Engineer: The starting design is an 86-residue minibinder against a response regulator from unclassified Chloroflexota. How does it sit?
Target sequence: MRGGTRGAFRFSRAWHRRCIAACMRIALVIEDDAATRRVIAQTLLQDGYGVAESVLPEPIPFVPALDVVVTDVVTAPDVASVRAWARSIDERFDVPVVIVTGRPEILAAGAAALGVADLVAKPFEMADLVERVSVAVAAHKLAIPPNRWN
Starting design: DEEISAEEFAKDVEEAFKNGKINAREALAIVFLILQELKKMAKEKLKPYIDKFEQKIEEISKNPDKLLDFLKEFIEFIKKLEEENQ

In silico complex, binder last:
């Protein structure tokens, strides 16, 4: 890139076309580690998601038409706290939650006990994350009324 | 052309909404996504202004009758942001 136009914000025509075609899926990535957060976000962007990013304890932004939350739970002290937090996301957004964690006690608890769509162990392969997120979104859409914003 | 400017993109969103190609929910989601990408591109000093504008999205989601005026405001915000980013 030869420095581009200063002060000009430019977007790819491909991304513009996906947005206007109204087939964009939106993911919220909550991960404290900046490098990991960027990898997850970039992976989802390449798979066609629009991506919002957040870091706890900052307030989670309003995300219109959100389809999935992909989140680490490193700050939660125990399994009950992870479950409560996942429930709070469900109450606010009514979307599938995919937890990404290296904590063995959380992984051992299992997705159903936590009330989440899936668990992904750290370290993870990007293709596995993409597949699990895709499955979670698809499964949730089969269960949701089309007019969740209204 | 492989790229589109933020201003042209915002105008296309307004036009798509006015022509019924996209509905209010879709238009607002696209504005939100554009703002997320602008936060990655903009100088650090401008990020609080982008955050402040983004806060209006929740209000508009509750009052979609105001969306057309909001889309015009978004186009003007983009113009100002581009001036300030130089």
């Amino acid at each position: 890139m030869r420095g581009g136009t200063r002060g000009a914000f430019r977007f790819s025509r491909a991304w513009h076309r996906r947005c206007i075609a109204a087939c964009m899926r939106i993911a919220l990535v909550i991960e404290d580690d900046a490098a990991t957060r960027r990898v997850i976000a970039q992976t989802l962007l390449q798979d066609g998601y629009g991506v919002a990013e957040s870091v706890l304890p900052e307030p989670i932004p309003f995300v219109p038409a959100l389809d999935v939350v992909v989140t680490d739970v490193v700050t939660a002290p125990d399994v009950a706290s992870v479950r409560a937090w996942a429930r709070s996301i469900d109450e606010r957004f009514d979307v599938p939650v995919v937890i990404v964690t290296g904590r063995p006690e959380i992984l051992a608890a299992g997705a159903a006990a936590l009330g989440v769509a899936d668990l992904v162990a750290k370290p993870f392969e990007m293709a596995d994350l993409v597949e699990r997120v895709s499955v979670a979104v698809a499964a949730h859409k089969l269960a949701i009324p089309p007019n969740r914003w209204n | 052309d492989e790229e589109i400017s933020a201003e042209e993109f915002a105008k296309d969103v307004e036009e798509a909404f006015k022509n019924g190609k996209i509905n209010a929910r879709e238009a607002l989601a696209i504005v939100f996504l554009i703002l997320q990408e602008l936060k990655k591109m903009a100088k650090e000093k401008l990020k609080p202004y982008i955050d402040k504008f983004e806060q209006k999205i929740e209000e508009i989601s509750k009052n979609p009758d105001k969306l057309l005026d909001f889309l015009k405001e978004f186009i003007e915000f983009i113009k100002k942001l581009e001036e300030e980013n130089q």

Analyst: The structures and binding effects here are all predicted, not measured. A short binder strand and its flanking residues pair backbone to backbone with target Phe9, Phe11 and Arg13. Binder helices 1 and 2 cover a hydrophobic patch around target Phe11, Trp15 and Cys19. Helices 2 and 3 reach the target loop from Phe62 to Ala65, while helix 4 rests against target Phe9.

Engineer: What does A24V do, in binder helix 2?

Analyst: The modelled interface is about as good as before. Binder Ala24 only grazes target Trp149, and the larger valine finds no steady partner. Binder Arg25 also leaves Trp149, and binder Glu82 loses its hydrogen bond to the target Phe9 backbone. The starting design remains the working design.

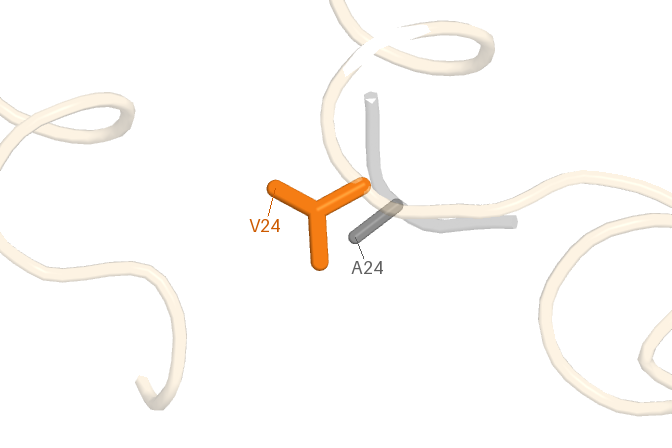
A24V, with the old side chain gray and the new one orange; target residues, blue in close-ups, are too distant to be drawn here. Here and below, any dashes link polar atoms that lie close in one sampled model; the discussion ignores those that don't recur across predictions.

Engineer: And E3F/I34V, in the strand and helix 2?

Analyst: Predicted binding hardly changes, so neither edit is kept. Binder Phe3 gives up the glutamate's salt bridge to target Arg10 but packs along target Arg10, Phe11 and Ser12. Binder Val34 retains the isoleucine's contact with target Phe11 and adds Trp15. New packing may offset the lost charge pair, though the edits cannot be judged separately.

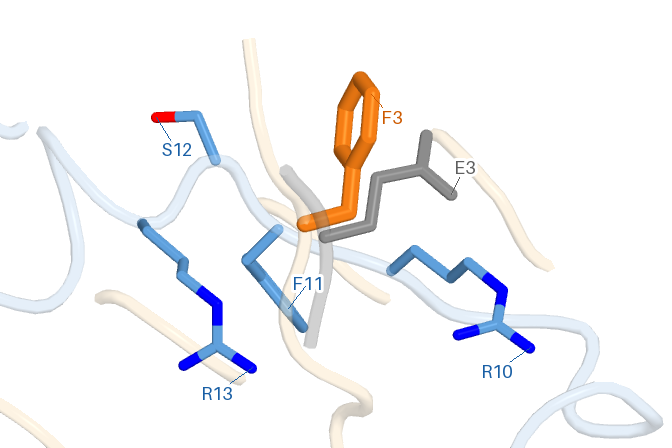
E3F with target Arg10, Phe11, Ser12 and Arg13.

Engineer: How about L33E, in the middle of helix 2?

Analyst: This design is expected to be a weaker binder and is dropped. The glutamate touches the same target residues as binder Leu33: Trp15, Met24, Ile26 and Gly50. That pocket is largely nonpolar, so the likely cost is removing water from a carboxylate with no compensating charge.

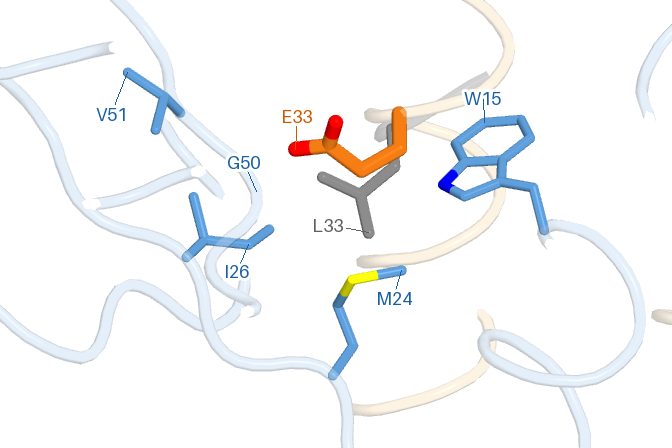
L33E with target Trp15, Met24, Ile26, Gly50 and Val51.

Engineer: What follows from S61I, in helix 3?

Analyst: The modelled interface deteriorates, and the serine stays. Binder Ser61 lies against target Phe62 and Trp149. Isoleucine adds target Pro64, but binder Ile57 loses target Phe62. The branched side chain may be crowding its neighbour.

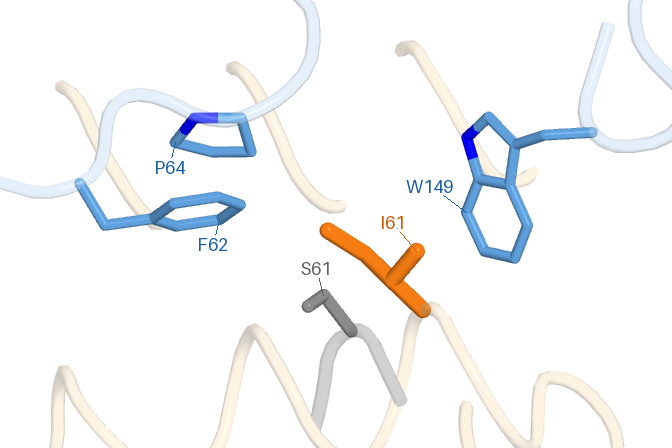
S61I with target Phe62, Pro64 and Trp149.

Engineer: What about E2D/M41Q, near the binder's N-terminus and in helix 2?

Analyst: Expected binding is about level, and the pair is set aside. Binder Asp2 keeps the glutamate's backbone hydrogen bond with target Arg13, which binder Asp1 now also engages. Binder Met41 packs against target Phe9 and Phe11; glutamine loses Phe11 but hydrogen-bonds to the target Arg10 backbone. Gains and losses may cancel.

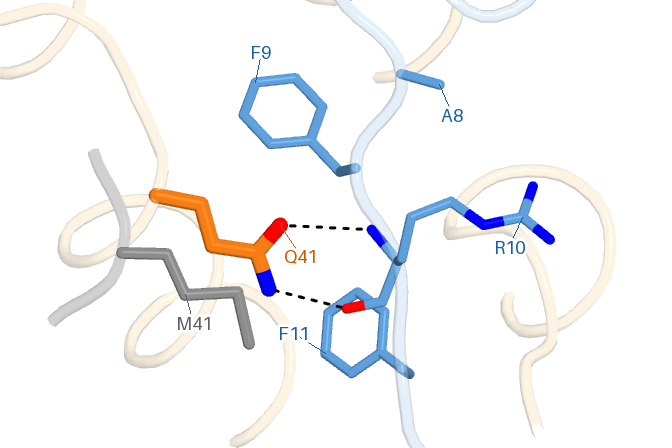
M41Q with target Ala8, Phe9, Arg10 and Phe11.

Engineer: How does R25M fare, early in helix 2?

Analyst: It is expected to be a stronger binder and becomes the working design. Binder Arg25 lies against target Ala65 and Trp149 without a salt bridge, whereas methionine settles on target Pro64. A flexible, uncharged side chain plausibly suits that nonpolar loop surface better.

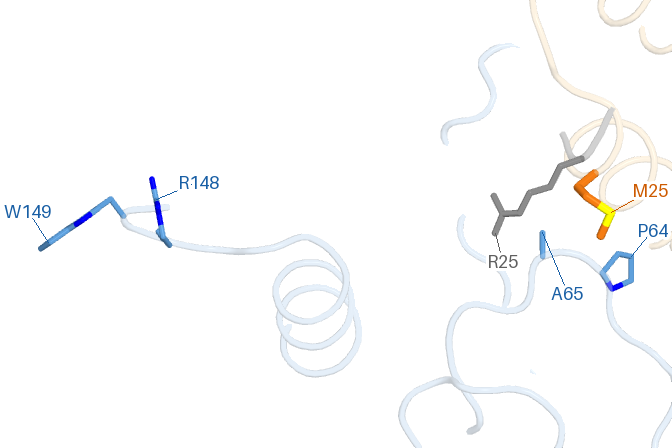
R25M with target Pro64, Ala65, Arg148 and Trp149.

Engineer: With that in place, what does E82L do in helix 4?

Analyst: The modelled interface holds steady, so the edit is not adopted. Binder Glu82 touches target Gly7 and Phe9, while leucine touches target Thr5 and Phe9. Extra hydrophobicity seems to earn little at this edge.

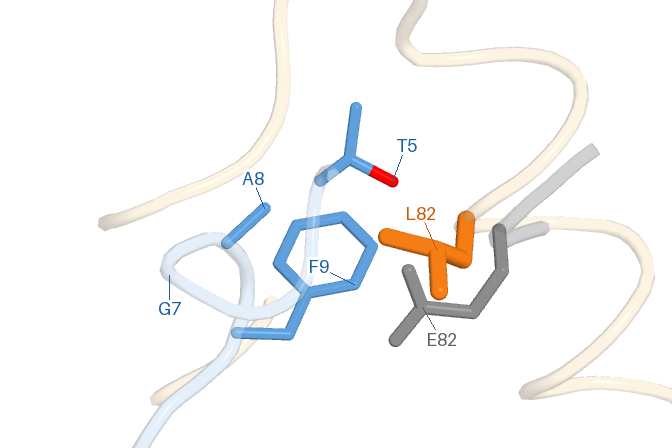
E82L with target Thr5, Gly7, Ala8 and Phe9.

Engineer: And F9Y, in the binder's helix 1?

Analyst: A weaker binder is expected, and the phenylalanine stays. Binder Phe9 nestles among target Phe11, Trp15, His16 and Cys19. Tyrosine trades Cys19 for target Ile20, and binder Glu37 loses target Trp15. The added hydroxyl probably fits poorly in this snug, mostly nonpolar site.

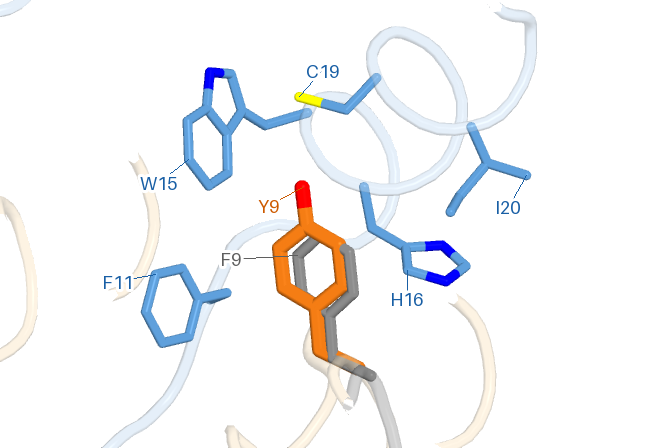
F9Y with target Phe11, Trp15, His16, Cys19 and Ile20.

Engineer: What happens with A16L/F32L, in helices 1 and 2?

Analyst: The modelled interface improves, and both edits join the working design. Binder Leu16 offers target Ile20 more nonpolar surface than alanine does. Binder Leu32 keeps the phenylalanine's contacts with target Val63 and Pro64 but releases Ala52. Binder Leu28, Ala29 and Ile30 gain target Pro64, Ile26 and Ile20 respectively, while binder Leu33 loses target Ile26 and binder Leu81 loses target Phe9. Helix 2 may be seating better, but neither edit can take the credit alone.

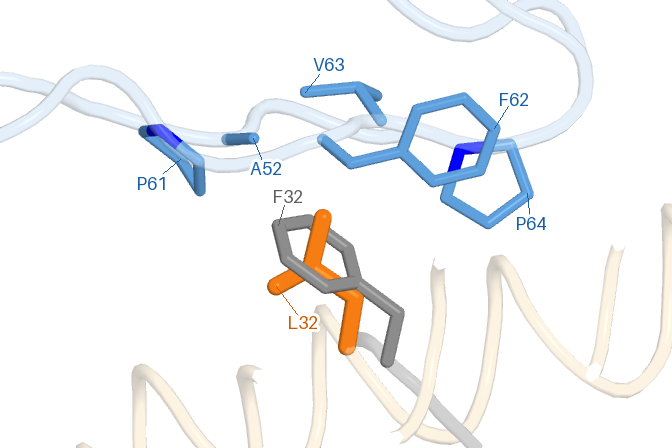
F32L with target Ala52, Pro61, Phe62, Val63 and Pro64.

Engineer: What about E26P, near the start of helix 2?

Analyst: This design is expected to be a stronger binder, so the proline is carried forward. The contacts do not explain why: binder Glu26 only brushes target Ala22, proline only brushes target Ala65, and binder Leu32 loses target Pro64. Proline is often tolerated in a helix's first turn and might stiffen the backbone here.

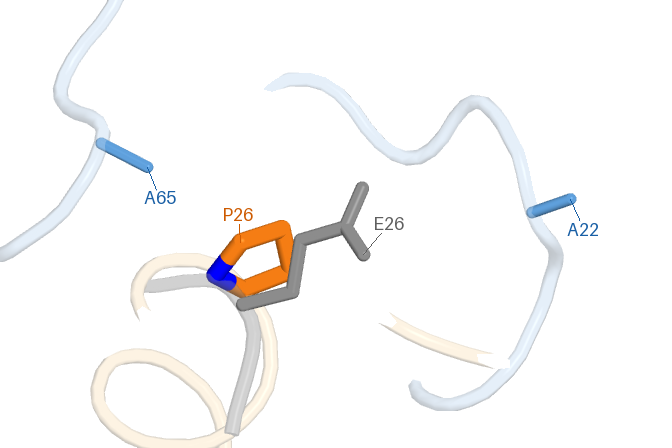
E26P with target Ala22 and Ala65.

Engineer: How does M41K compare, in helix 2?

Analyst: Predicted binding is essentially unchanged, and methionine stays. Binder Lys41 preserves the packing against target Phe9 and Phe11, presumably through its long hydrocarbon stem, and hydrogen-bonds to the target Arg10 backbone. Elsewhere, binder Glu3 gains a salt bridge with target Arg6, while binder Phe9 loses target Phe11 and binder Glu82 loses its hydrogen bond.

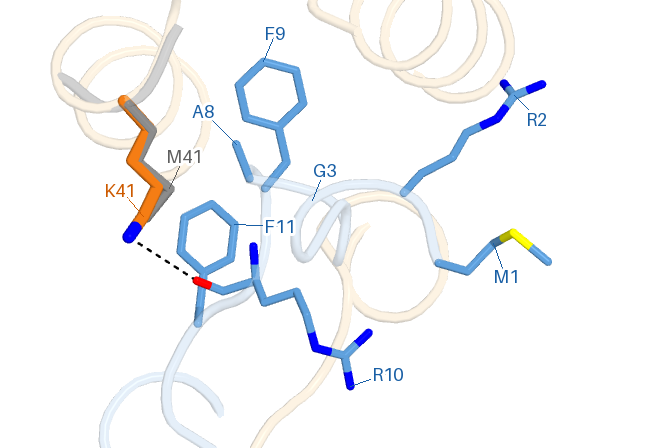
M41K with nearby target residues, including Phe9, Arg10 and Phe11.

Engineer: And I4V, in the strand?

Analyst: The modelled interface deteriorates, so isoleucine is retained. Like binder Ile4, valine pairs with the target Phe11 backbone and packs against target Phe11, Arg13 and His16. The contacts give no explanation, though being a carbon smaller, valine may fill the space less well.

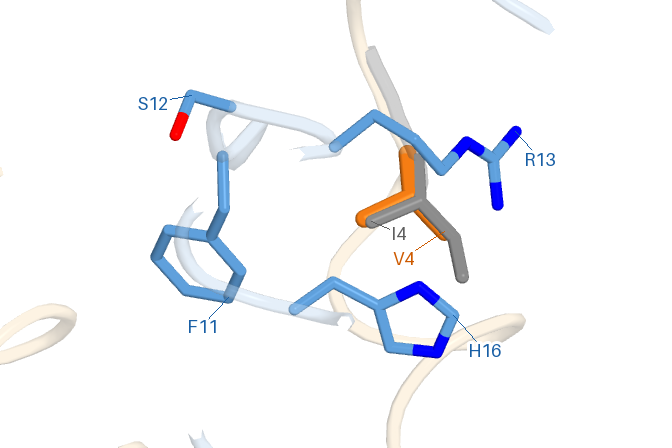
I4V with target Phe11, Ser12, Arg13 and His16.

Engineer: What does E82A do, back in helix 4?

Analyst: Expected binding is much the same, and the working design stands. Binder Glu82 here touches target Ala8 and Phe9 and hydrogen-bonds to the latter's backbone. Alanine keeps only the Phe9 packing. Together with the leucine result, this suggests the glutamate is dispensable.

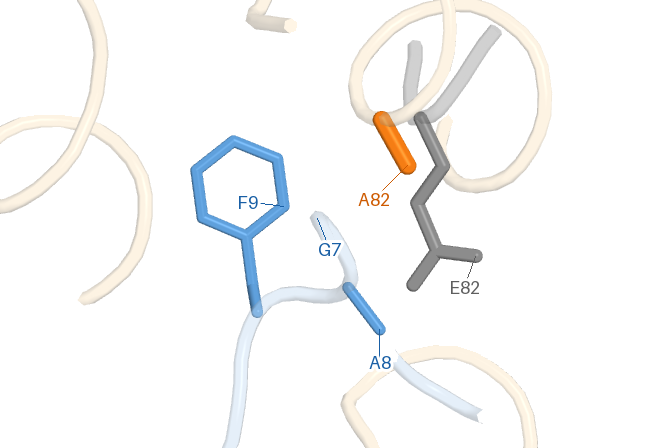
E82A with target Gly7, Ala8 and Phe9.

Engineer: What about I30Y, in helix 2?

Analyst: It is expected to be a much weaker binder and is discarded. Binder Ile30 fits against target Cys19 and Ile20. Tyrosine keeps Cys19, hydrogen-bonds to its backbone and reaches target Met24, but abandons Ile20. Binder Ala6 also loses target Phe9. The ring is probably too bulky, whatever its hydrogen bond contributes.

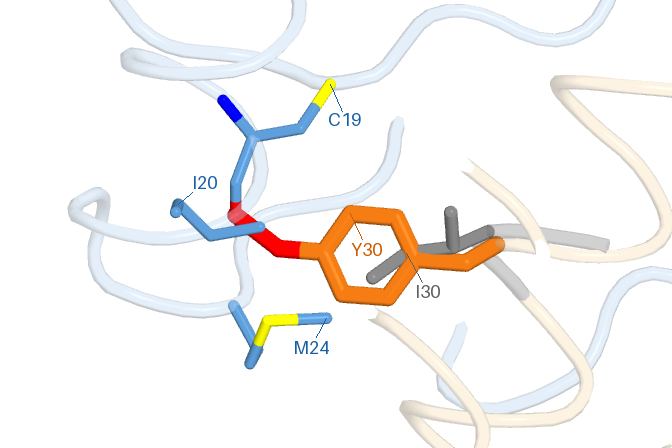
I30Y with target Cys19, Ile20 and Met24.

Engineer: How does F9R/K40M fare, in helices 1 and 2?

Analyst: The modelled interface deteriorates sharply, and neither edit is kept. Binder Arg9 hydrogen-bonds to target His16 but loses the phenylalanine's contacts with target Trp15 and Cys19. Binder Met40 forfeits the lysine's salt bridge to target Glu53 and finds no lasting replacement. Binder Ala6 also comes away from target Phe9 and Phe11. Either a charge in the hydrophobic patch or the missing salt bridge could contribute.

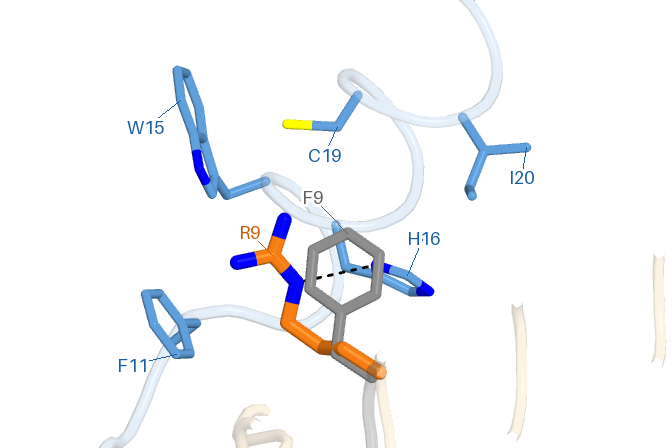
F9R with target Phe11, Trp15, His16, Cys19 and Ile20.

Engineer: And S5M/F9Q, in the strand and helix 1?

Analyst: A far weaker binder is expected, so both are dropped. Binder Met5 packs against target Ala8 and Arg10, where serine makes only glancing contact. Binder Gln9 hydrogen-bonds to target His16 but loses target Cys19, and binder Ile34 shifts from target Phe11 to Trp15. The edits are not separated, but every replacement of binder Phe9 is more polar and loses that cysteine contact, which makes the glutamine the likelier cause.

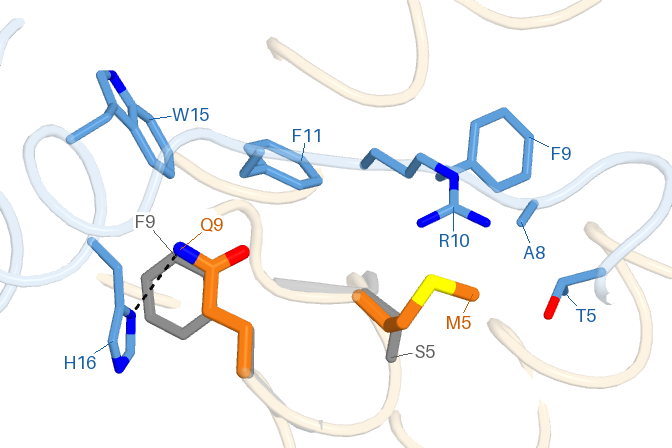
S5M/F9Q with nearby target residues, including Ala8, Arg10, Phe11, Trp15 and His16.

Engineer: What does M41Q do by itself on the working design?

Analyst: The modelled interface deteriorates, and methionine remains. Binder Gln41 again exchanges target Phe11 for a hydrogen bond to the target Arg10 backbone. Binder Ala6 also loses target Phe9, and binder Leu33 loses target Met24. Since lysine keeps Phe11 and holds level, that packing may matter. The earlier neutral result includes E2D and a different background, so the cost could depend on context.

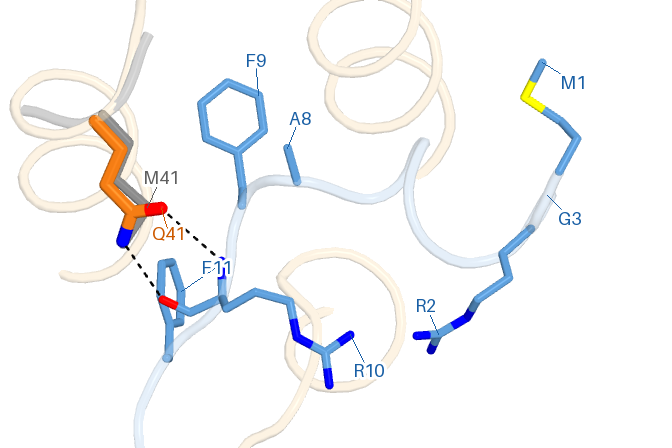
M41Q with nearby target residues, including Phe9, Arg10 and Phe11.

Engineer: Which design comes out best overall?

Analyst: The one carrying A16L/R25M/E26P/F32L. It is expected to be a much stronger binder than the starting design, and its interface is predicted with confidence.
Final design: DEEISAEEFAKDVEELFKNGKINAMPALAIVLLILQELKKMAKEKLKPYIDKFEQKIEEISKNPDKLLDFLKEFIEFIKKLEEENQ

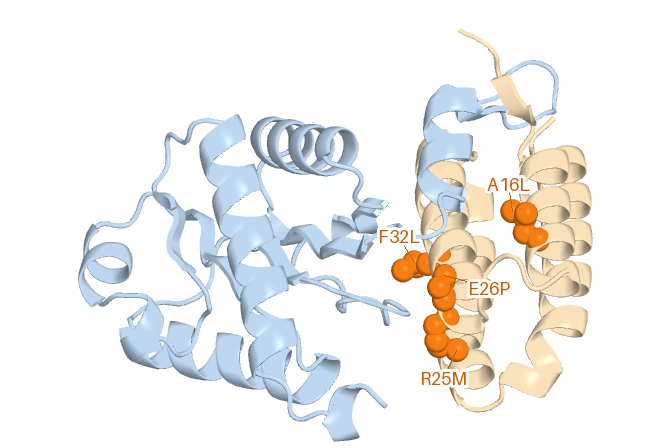
The whole final complex, with the target pale blue, the binder pale orange and side chains that differ from the start as orange spheres.

Engineer: So what does this target want from a binder?

Analyst: The predictions favor strand pairing along target Phe9 to Arg13, with isoleucine over valine at binder position 4. The hydrophobic face around target Phe11, Trp15, Cys19 and Ile20 is best served by well-fitted nonpolar side chains: binder Phe9, Ile30 and Leu33. Binder position 41 suits a long side chain that reaches target Phe11, such as methionine or lysine.

They also favor methionine at binder position 25 against target Pro64, proline at 26, leucines at 16 and 32 as a pair, and small serine at 61. Binder positions 24 and 82 look tolerant. Avoid polar groups at binder position 9, negative charge at 33 and a bulky ring at 30, and do not count on a new hydrogen bond to repay lost hydrophobic packing.